# Redesigning a nanobody against a FeoA-like protein

The target was a ferrous iron transporter FeoA-like domain-containing protein from Gemmatimonadota.

Target sequence: MRLPPFLKRLFGRTPRPAAGPSPCDSCPLAACAAGSRATVLCIVCPAHDAHRLRTLGLFEGVTVGVVDTRSGLVLDVRGSRLALGAAIAAGITVQPLRA

Starting nanobody, numbered sequentially along the chain: QVQLVESGGGLVQAGDSLRLSCAASGRTSSINLMAWFRQAPGKEREFVAAIVSISGVTYYADSVRGRFTISKDNAKNTVNLRMNSLKSEDTAIYYCAAAEPGLIVTPDEEEEYHYWGQGTQVTVSS

The two are predicted to dock like this:
């Protein structure tokens, strides 16, 4: 099954607001639209997932690109792709970048 | 810097429901993860449930999944544990815990938690 990219971009993409203050500097990574970038602040996950994530080189302050949100989350981490299940993605807190 | 106070414990019969509350005070803005642990007599303290403040994502031990619900009331700065279909093996002292942020935090490991309440007794009789 193939999900059209424009559908994900239309529904999962938040337009960059020109007005209105942001009340929060951080948000769940799962709320980020495809094509956006964000700085990782915190990852909460079960121990077995934590071990796997530590071996993938994630660290405080790393900037990631959100590549795909269709059936989970695909990130670009320094040019490498990292696929995350929705449950793991929901435990990640980020600070979105304005690109 | 953060104080946690549990309430709502007591004696109930098997099959009953009970609601625990944990009120957080002090420098709570640094807290992103809150949890419940429990310790039955003669056993090690074990993880029950946790909630991430910002996202609302929840984690449960397998032994309570489907019966217990953790939730957070951000306005009152409280975390609640609704316990349904209680069993005698749920008898324990229940502790509220809170963790400061870290890059990778494992909610089911008690070593991750920096602040602990005094505990509240839950006793389930058959």
């Amino acid at each position: 099954m193939r999900l059209p990219p424009f559908l994900k971009r239309l529904f999962g993409r938040t337009p960059r607001p020109a007005a209105g203050p942001s009340p929060c500097d951080s948000c769940p990574l799962a709320a980020c639209a495809a094509g956006s970038r964000a700085t990782v602040l915190c990852i909460v996950c079960p121990a077995h997932d934590a071990h796997r994530l530590r071996t993938l080189g994630l660290f405080e302050g790393v900037t990631v690109g959100v590549v795909d949100t269709r059936s989970g989350l695909v990130l670009d981490v320094r040019g490498s792709r990292l696929a995350l299940g929705a449950a793991i993605a929901a435990g990640i807190t980020v600070q979105p970048l304005r690109a | 810097q953060v104080q946690l106070v549990e309430s709502g414990g007591g004696l109930v019969q098997a099959g009953d429901s009970l609601r625990l509350s944990c009120a957080a005070s002090g420098r709570t803005s640094s807290i992103n993860l809150m949890a419940w642990f429990r310790q039955a007599p003669g056993k090690e303290r074990e993880f029950v449930a946790a909630i991430v403040s910002i996202s609302g994502v929840t984690y449960y031990a397998d032994s309570v999944r489907g019966r217990f619900t953790i939730s957070k009331d951000n306005a009152k700065n409280t975390v609640n544990l609704r316990m349904n279909s209680l069993k005698s093996e749920d008898t324990a002292i229940y502790y509220c815990a809170a963790a400061e942020p870290g890059l990778i935090v494992t909610p089911d490991e008690e070593e991750e938690y920096h602040y602990w309440g005094q505990g509240t007794q839950v006793t389930v009789s058959s």

All structures and binding outcomes described here were computed, not measured.

## Asparagine in place of Tyr59, methionine in place of Gly102

These substitutions in the nanobody's CDR2 and CDR3 gave a predicted loss. Neither the starting design nor this candidate could be docked reliably, so no contacts explained the difference.

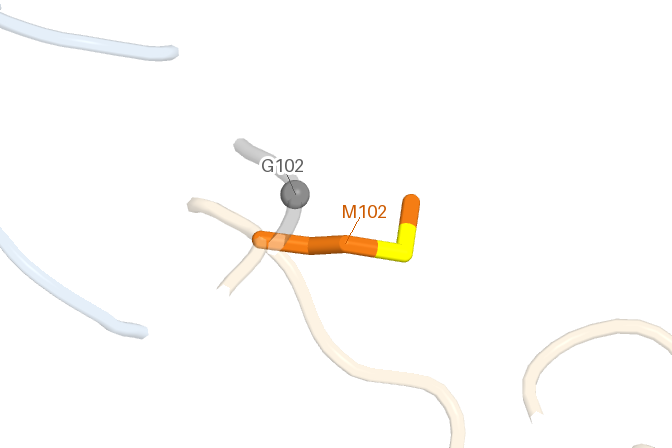
Methionine in place of Gly102, with old side chains gray, new ones orange and target residues blue, though none is near enough to appear here. These views use one predicted model apiece and draw its polar contacts as dashes; the text counts only contacts that most of the models share.

## Proline in place of Asn32, arginine in place of Leu103, isoleucine in place of Glu109

With one substitution in CDR1 and two in CDR3, the ranking hardly moved. The binding position remained uncertain, and the starting design was kept.

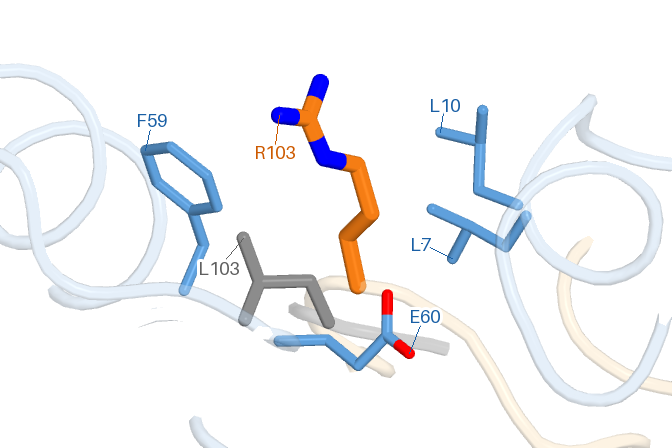
Arginine in place of Leu103, with target Leu7, Leu10, Phe59 and Glu60.

## Glycine in place of Leu103, tyrosine in place of Pro107

This CDR3 pair brought a predicted gain and became the best design so far. A credible complex emerged, with Gly103 and Tyr107 making backbone hydrogen bonds to target Ile43 and Cys45, respectively. The tyrosine also rested against target Val44, Cys45 and Pro46.

CDR3 seemed to run alongside a target strand. Glycine may have allowed a close approach, while tyrosine supplied a backbone NH that proline lacks. Their individual contributions were not separated.

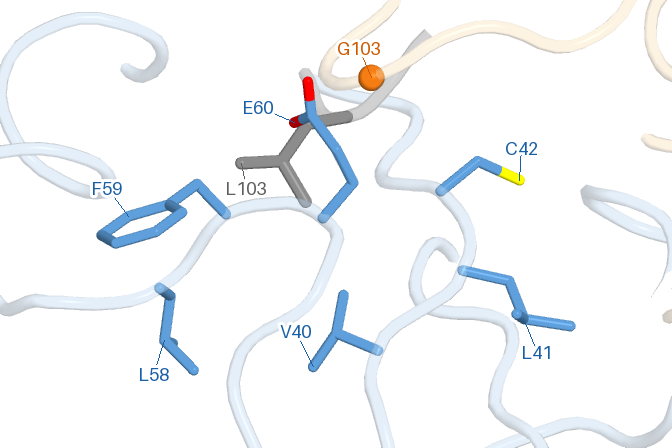
Glycine in place of Leu103, near target Leu41, Cys42 and Glu60.

## Phenylalanine in place of Leu33, threonine in place of Ile104, glutamate in place of Tyr107

The modelled interface deteriorated sharply with these substitutions, leaving no reliable pose. In CDR1, Leu33 had touched target Val44. In CDR3, Ile104 had met target Ile43, Ala50 and Arg54, while Tyr107 had covered target residues 44 to 46. Added bulk at 33, polarity at 104 or charge at 107 could each have disturbed this mostly nonpolar packing.

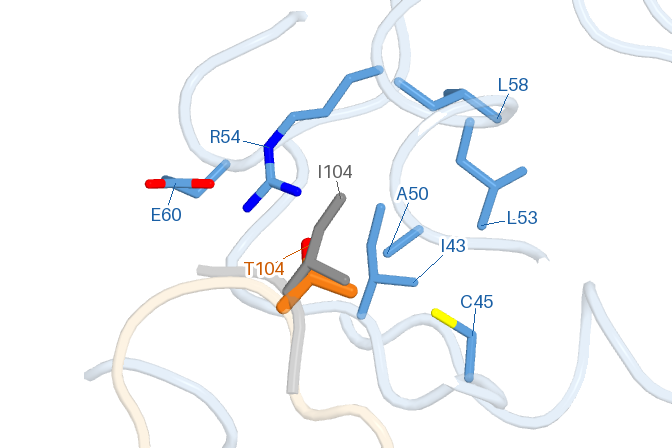
Threonine in place of Ile104, with target Ile43, Ala50 and Arg54.

## Isoleucine in place of Tyr107

Alone, this substitution caused a large predicted loss. Tyrosine had spanned target Val44, Cys45 and Pro46, whereas the isoleucine candidate had no dependable placement. Hydrophobicity was apparently not enough: a short, branched side chain probably could not replace the ring's broad face.

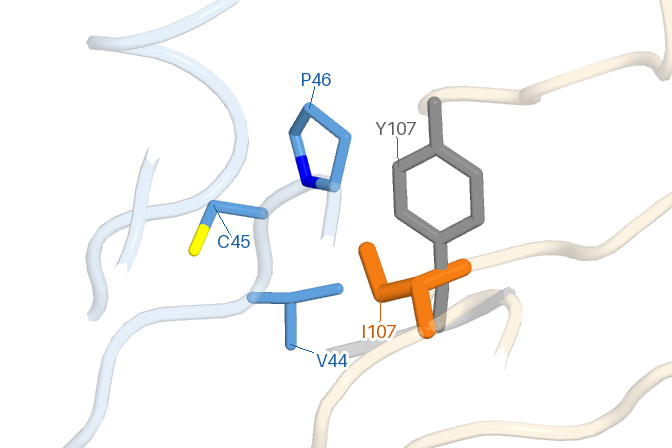
Isoleucine in place of Tyr107, beside target Val44, Cys45 and Pro46.

## Threonine in place of Ser55

This CDR2 substitution was predicted to be harmless but offered no gain, and was not kept. Both residues touched target Pro28, so the extra methyl group found no new partner. Neighboring Ile54 lost contact with target Cys27.

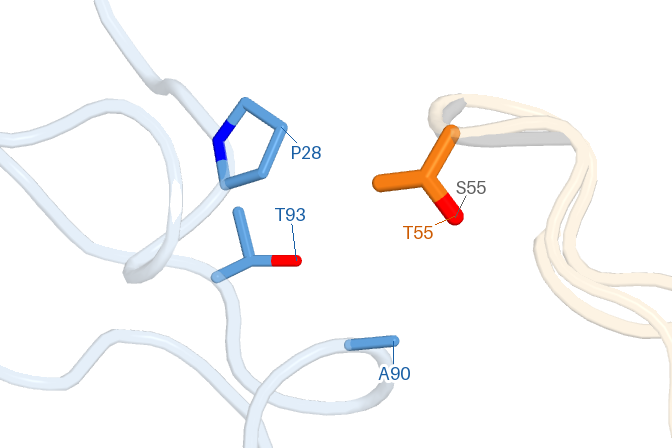
Threonine in place of Ser55, near target Pro28, Ala90 and Thr93.

## Aspartate in place of Asn32, methionine in place of Ile54, arginine in place of Gly103

Spanning all three CDRs, this candidate ranked far lower and could not be placed with confidence. Asn32 had touched target Cys24, and Ile54 had lain against target Asp25, Ser26, Cys27 and Thr93. Gly103 had bonded to the backbone of target Ile43. A long arginine might have crowded that pairing, although the other substitutions could also have been responsible.

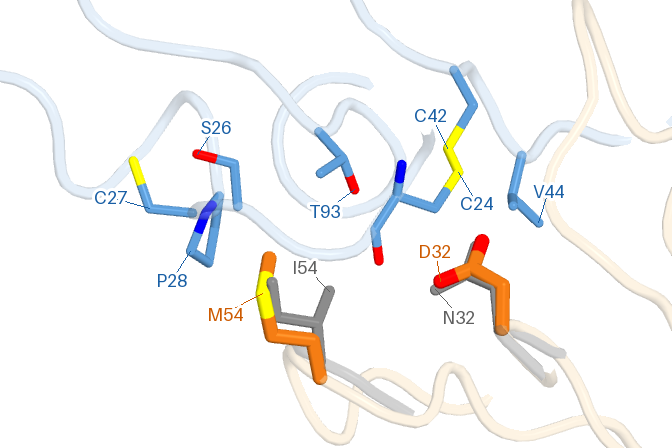
Methionine in place of Ile54 and aspartate in place of Asn32, with target Cys24, Ser26, Cys27 and Thr93.

## Histidine in place of Asn32

Predicted binding stayed about level with this CDR1 substitution. Position 32 exchanged target Cys24 for Cys42, while the nanobody's Asp108 gained target Pro46 and its Ile54 lost target Cys27. These trades may have cancelled out, and asparagine stayed.

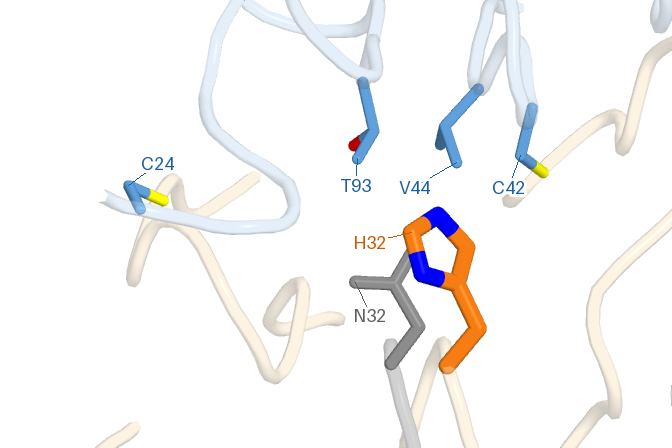
Histidine in place of Asn32, among target Cys24, Cys42, Val44 and Thr93.

## Serine in place of Asn32, glycine in place of Ile104

Together these substitutions were predicted to be very harmful, and no stable placement was found. Asn32 had touched target Cys24, while Ile104 had reached both Ile43 on the target's strand and Ala50 and Arg54 on its helix. Removing that bridging side chain was a plausible cause, though it was not tested alone.

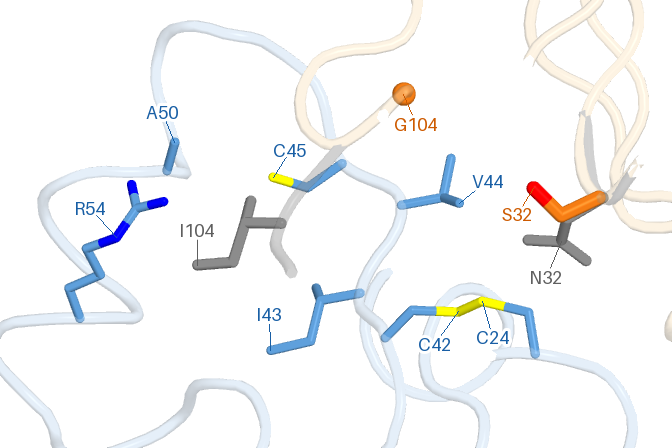
Glycine in place of Ile104 and serine in place of Asn32, with target Cys24, Ile43, Ala50 and Arg54.

## Leucine in place of Ile104

The modelled interface improved with leucine, which was carried forward. It retained target Ile43, Ala50 and Arg54 and added Cys45, suggesting that its different branching suited the space between strand and helix. The pose also shifted, with the nanobody's Asp108 gaining target Pro46 and its Ile54 leaving target Cys27, so the benefit need not have been purely local.

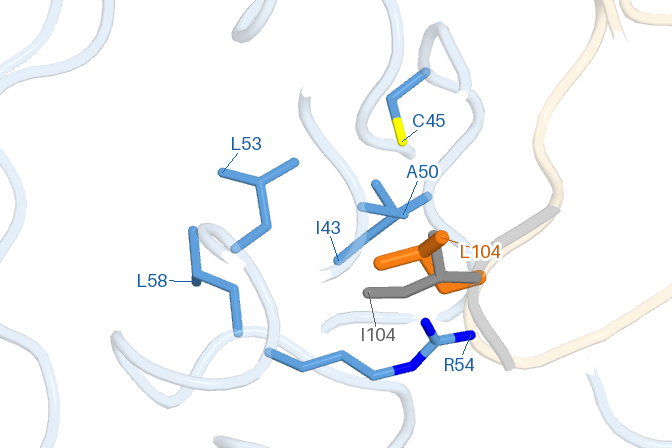
Leucine in place of Ile104, among target Ile43, Cys45, Ala50 and Arg54.

## Threonine in place of Ile54, aspartate in place of Glu109

This candidate ranked about level with the best design so far and was set aside. In a shifted pose, position 54 gave up target Thr93 and only grazed Cys24. The shorter acid at CDR3 position 109 lost a salt bridge to target Arg2 and most of its contact with Ala47. That these losses cost so little suggested the contacts were peripheral.

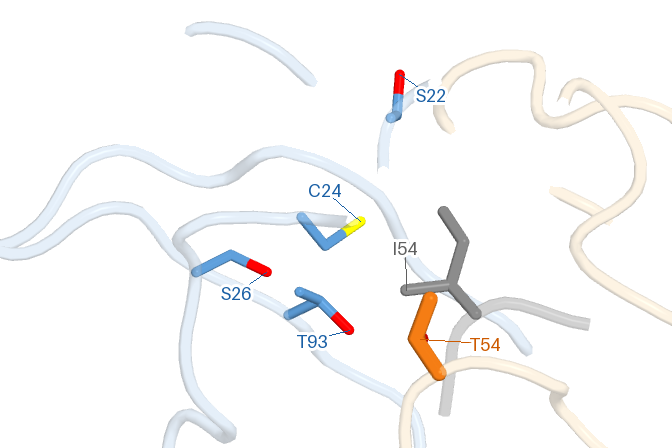
Threonine in place of Ile54, near target Ser22, Cys24, Ser26 and Thr93.

## Histidine in place of Asn32, alongside Leu104

This time histidine produced a predicted gain and was retained. Asparagine had only brushed target Cys42, whereas the larger ring settled against target Cys24 and Val44. The pose moved again, and the nanobody's Ile54 exchanged target Thr93 for Asp25. Since histidine had been neutral alongside Ile104, its value apparently depended on how the rest of the nanobody sat.

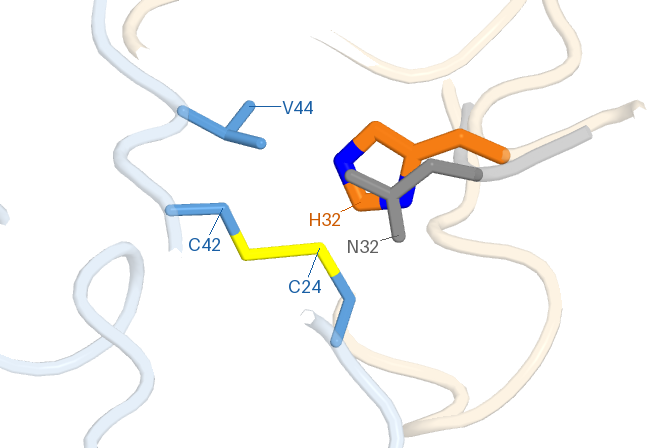
Histidine in place of Asn32, with target Cys24, Cys42 and Val44.

## Proline in place of Gly102, lysine in place of Tyr107, serine in place of Glu109

A large predicted loss followed these CDR3 substitutions, and the pose became unreliable. Gly102 had skimmed target Cys42, Glu109 had touched target Ala47, and Tyr107 had both covered and hydrogen-bonded to the target strand. Losing its ring may have been enough, but proline could also have constrained the loop.

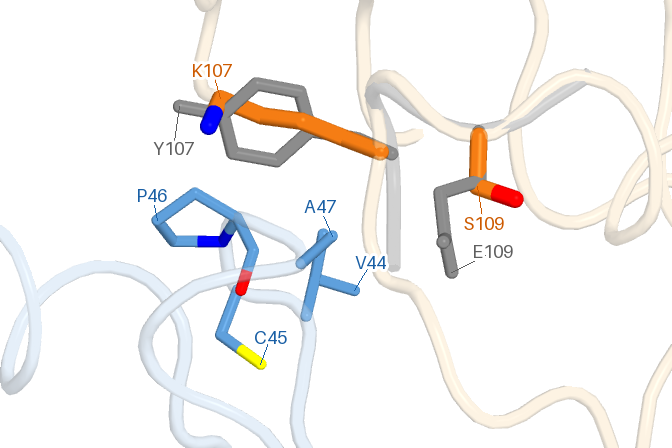
Lysine in place of Tyr107 and serine in place of Glu109, beside target Val44, Cys45, Pro46 and Ala47.

## Aspartate in place of Leu33, arginine in place of Thr106, leucine in place of Tyr107

This combination ranked much lower, with no trustworthy complex. Leu33 had met target Val44, and Thr106 in CDR3 had met target Pro46 and Ala47. Charges would be expected to suit those nonpolar partners poorly, and Tyr107's ring was again removed, so no single cause could be assigned.

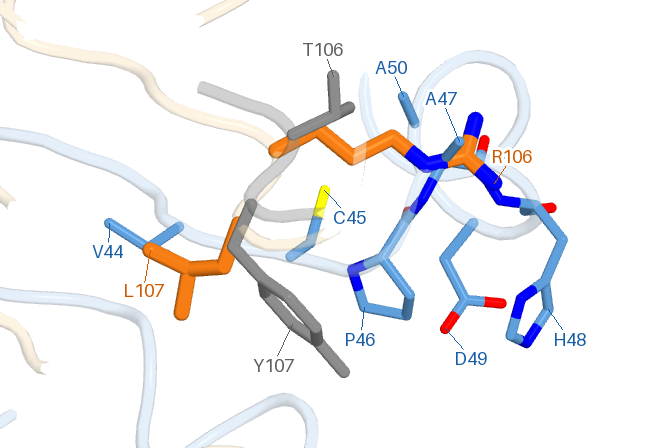
Arginine in place of Thr106 and leucine in place of Tyr107, near target Val44, Cys45, Pro46 and Ala47.

## Isoleucine in place of both Leu104 and Val105

This CDR3 pair was predicted to be helpful and became the best design so far. Position 105 kept its backbone bonds to target Ile43 and Cys45, while its longer side chain added packing on Cys42 and Val44. Position 104 kept target Ile43 and Ala50 but traded Cys45 for Arg54.

As the pose shifted, the nanobody's His32 moved from target Cys24 and Val44 to Cys42 and Thr93, and its Ile54 from target Asp25 to Ser26. Fuller coverage of the strand was a plausible explanation, but Ile105 was never tested alone.

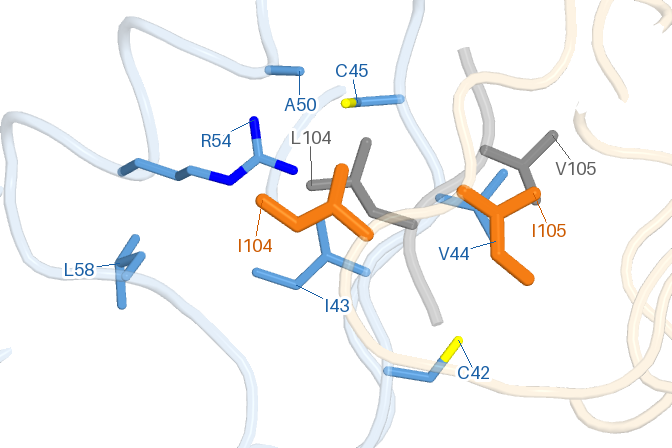
Isoleucine in place of Leu104 and Val105, with target Cys42, Ile43, Val44, Cys45 and Arg54.

## Isoleucine in place of Val52

The candidate with this CDR2 substitution ranked higher and was kept. Valine had touched target Val44, and isoleucine preserved that contact while reaching Gly91. The extra carbon probably filled a small gap beside the glycine.

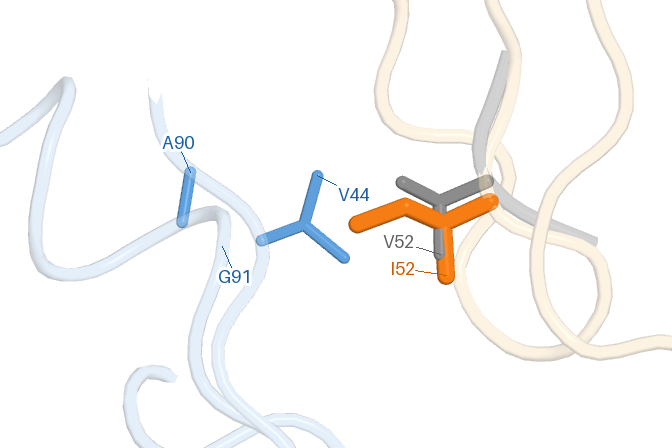
Isoleucine in place of Val52, near target Val44, Ala90 and Gly91.

## Valine in place of Ser30, glycine in place of Pro101, aspartate in place of Glu112

The modelled interface improved with these substitutions, and all were retained. Neither Ser30 in CDR1 nor Glu112 in CDR3 had held a steady contact. Now Val30 lay against target Gly20 and Pro21, while Asp112 formed a salt bridge with target Arg13 and a backbone hydrogen bond to Arg16.

Position 101 went from packing on target Cys42 to lightly touching it and target Arg16, Ala19 and Gly20. The nanobody's unchanged Glu100 gained hydrogen bonds to target Arg16 and Gly20 and packed against Ala18. Glycine may have made room for this target loop, but the gain belonged to the set.

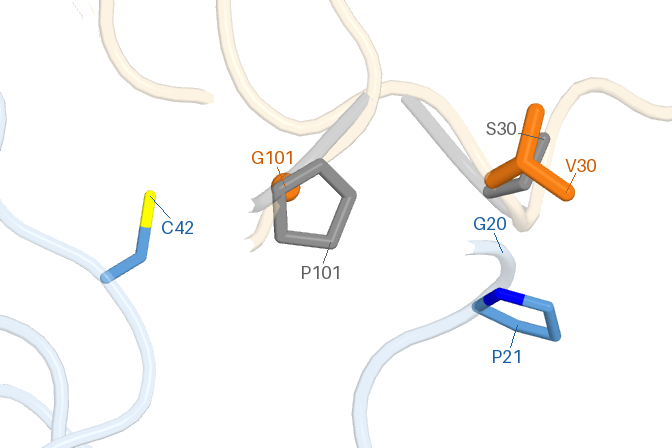
Glycine in place of Pro101 and valine in place of Ser30, with target Gly20, Pro21 and Cys42.

## The resulting design

That last candidate was the best overall, ranking far above the start with a confidently modelled interface. Its new residues were Val30, His32, Ile52, Gly101, Gly103, Ile105, Tyr107 and Asp112.

Final sequence: QVQLVESGGGLVQAGDSLRLSCAASGRTSVIHLMAWFRQAPGKEREFVAAIISISGVTYYADSVRGRFTISKDNAKNTVNLRMNSLKSEDTAIYYCAAAEGGGIITYDEEEDYHYWGQGTQVTVSS

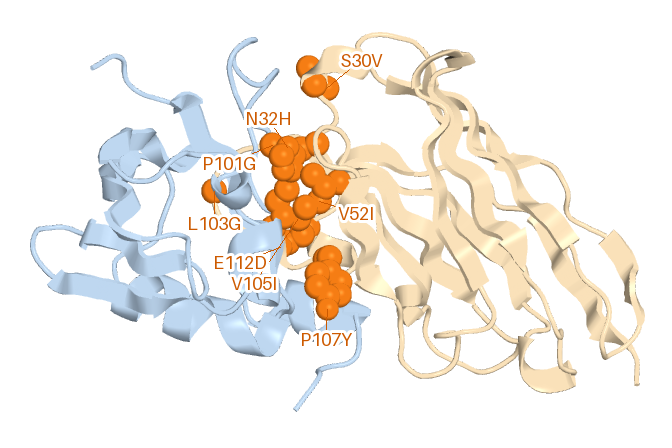
The final complex, with the target pale blue, the nanobody pale orange and side chains that differ from the start as orange spheres.

## What the predictions favored

The predictions favored a CDR3 paired backbone to backbone with the target strand from Leu41 to Cys45, through nanobody positions 103, 105 and 107. The preferred arrangement had glycine at 103, isoleucine or leucine at 104 between strand and helix, isoleucine at 105, and tyrosine at 107 over target Val44 to Pro46.

Around that core, the models favored nonpolar packing on target Val44 from Leu33 and Ile52, with His32 nearby. Val30, Glu100 and Asp112 extended the interface onto the target loop from Arg13 to Pro21, the aspartate complementing its positive charge. Positions 54, 55 and 109 tolerated modest changes.

The clearest thing to avoid was replacing Tyr107, since every candidate that did so suffered a large predicted loss. Arginine at 103, a small or polar residue at 104, and charges at 33 or 106 also looked unfavorable, although each was tested only alongside other substitutions.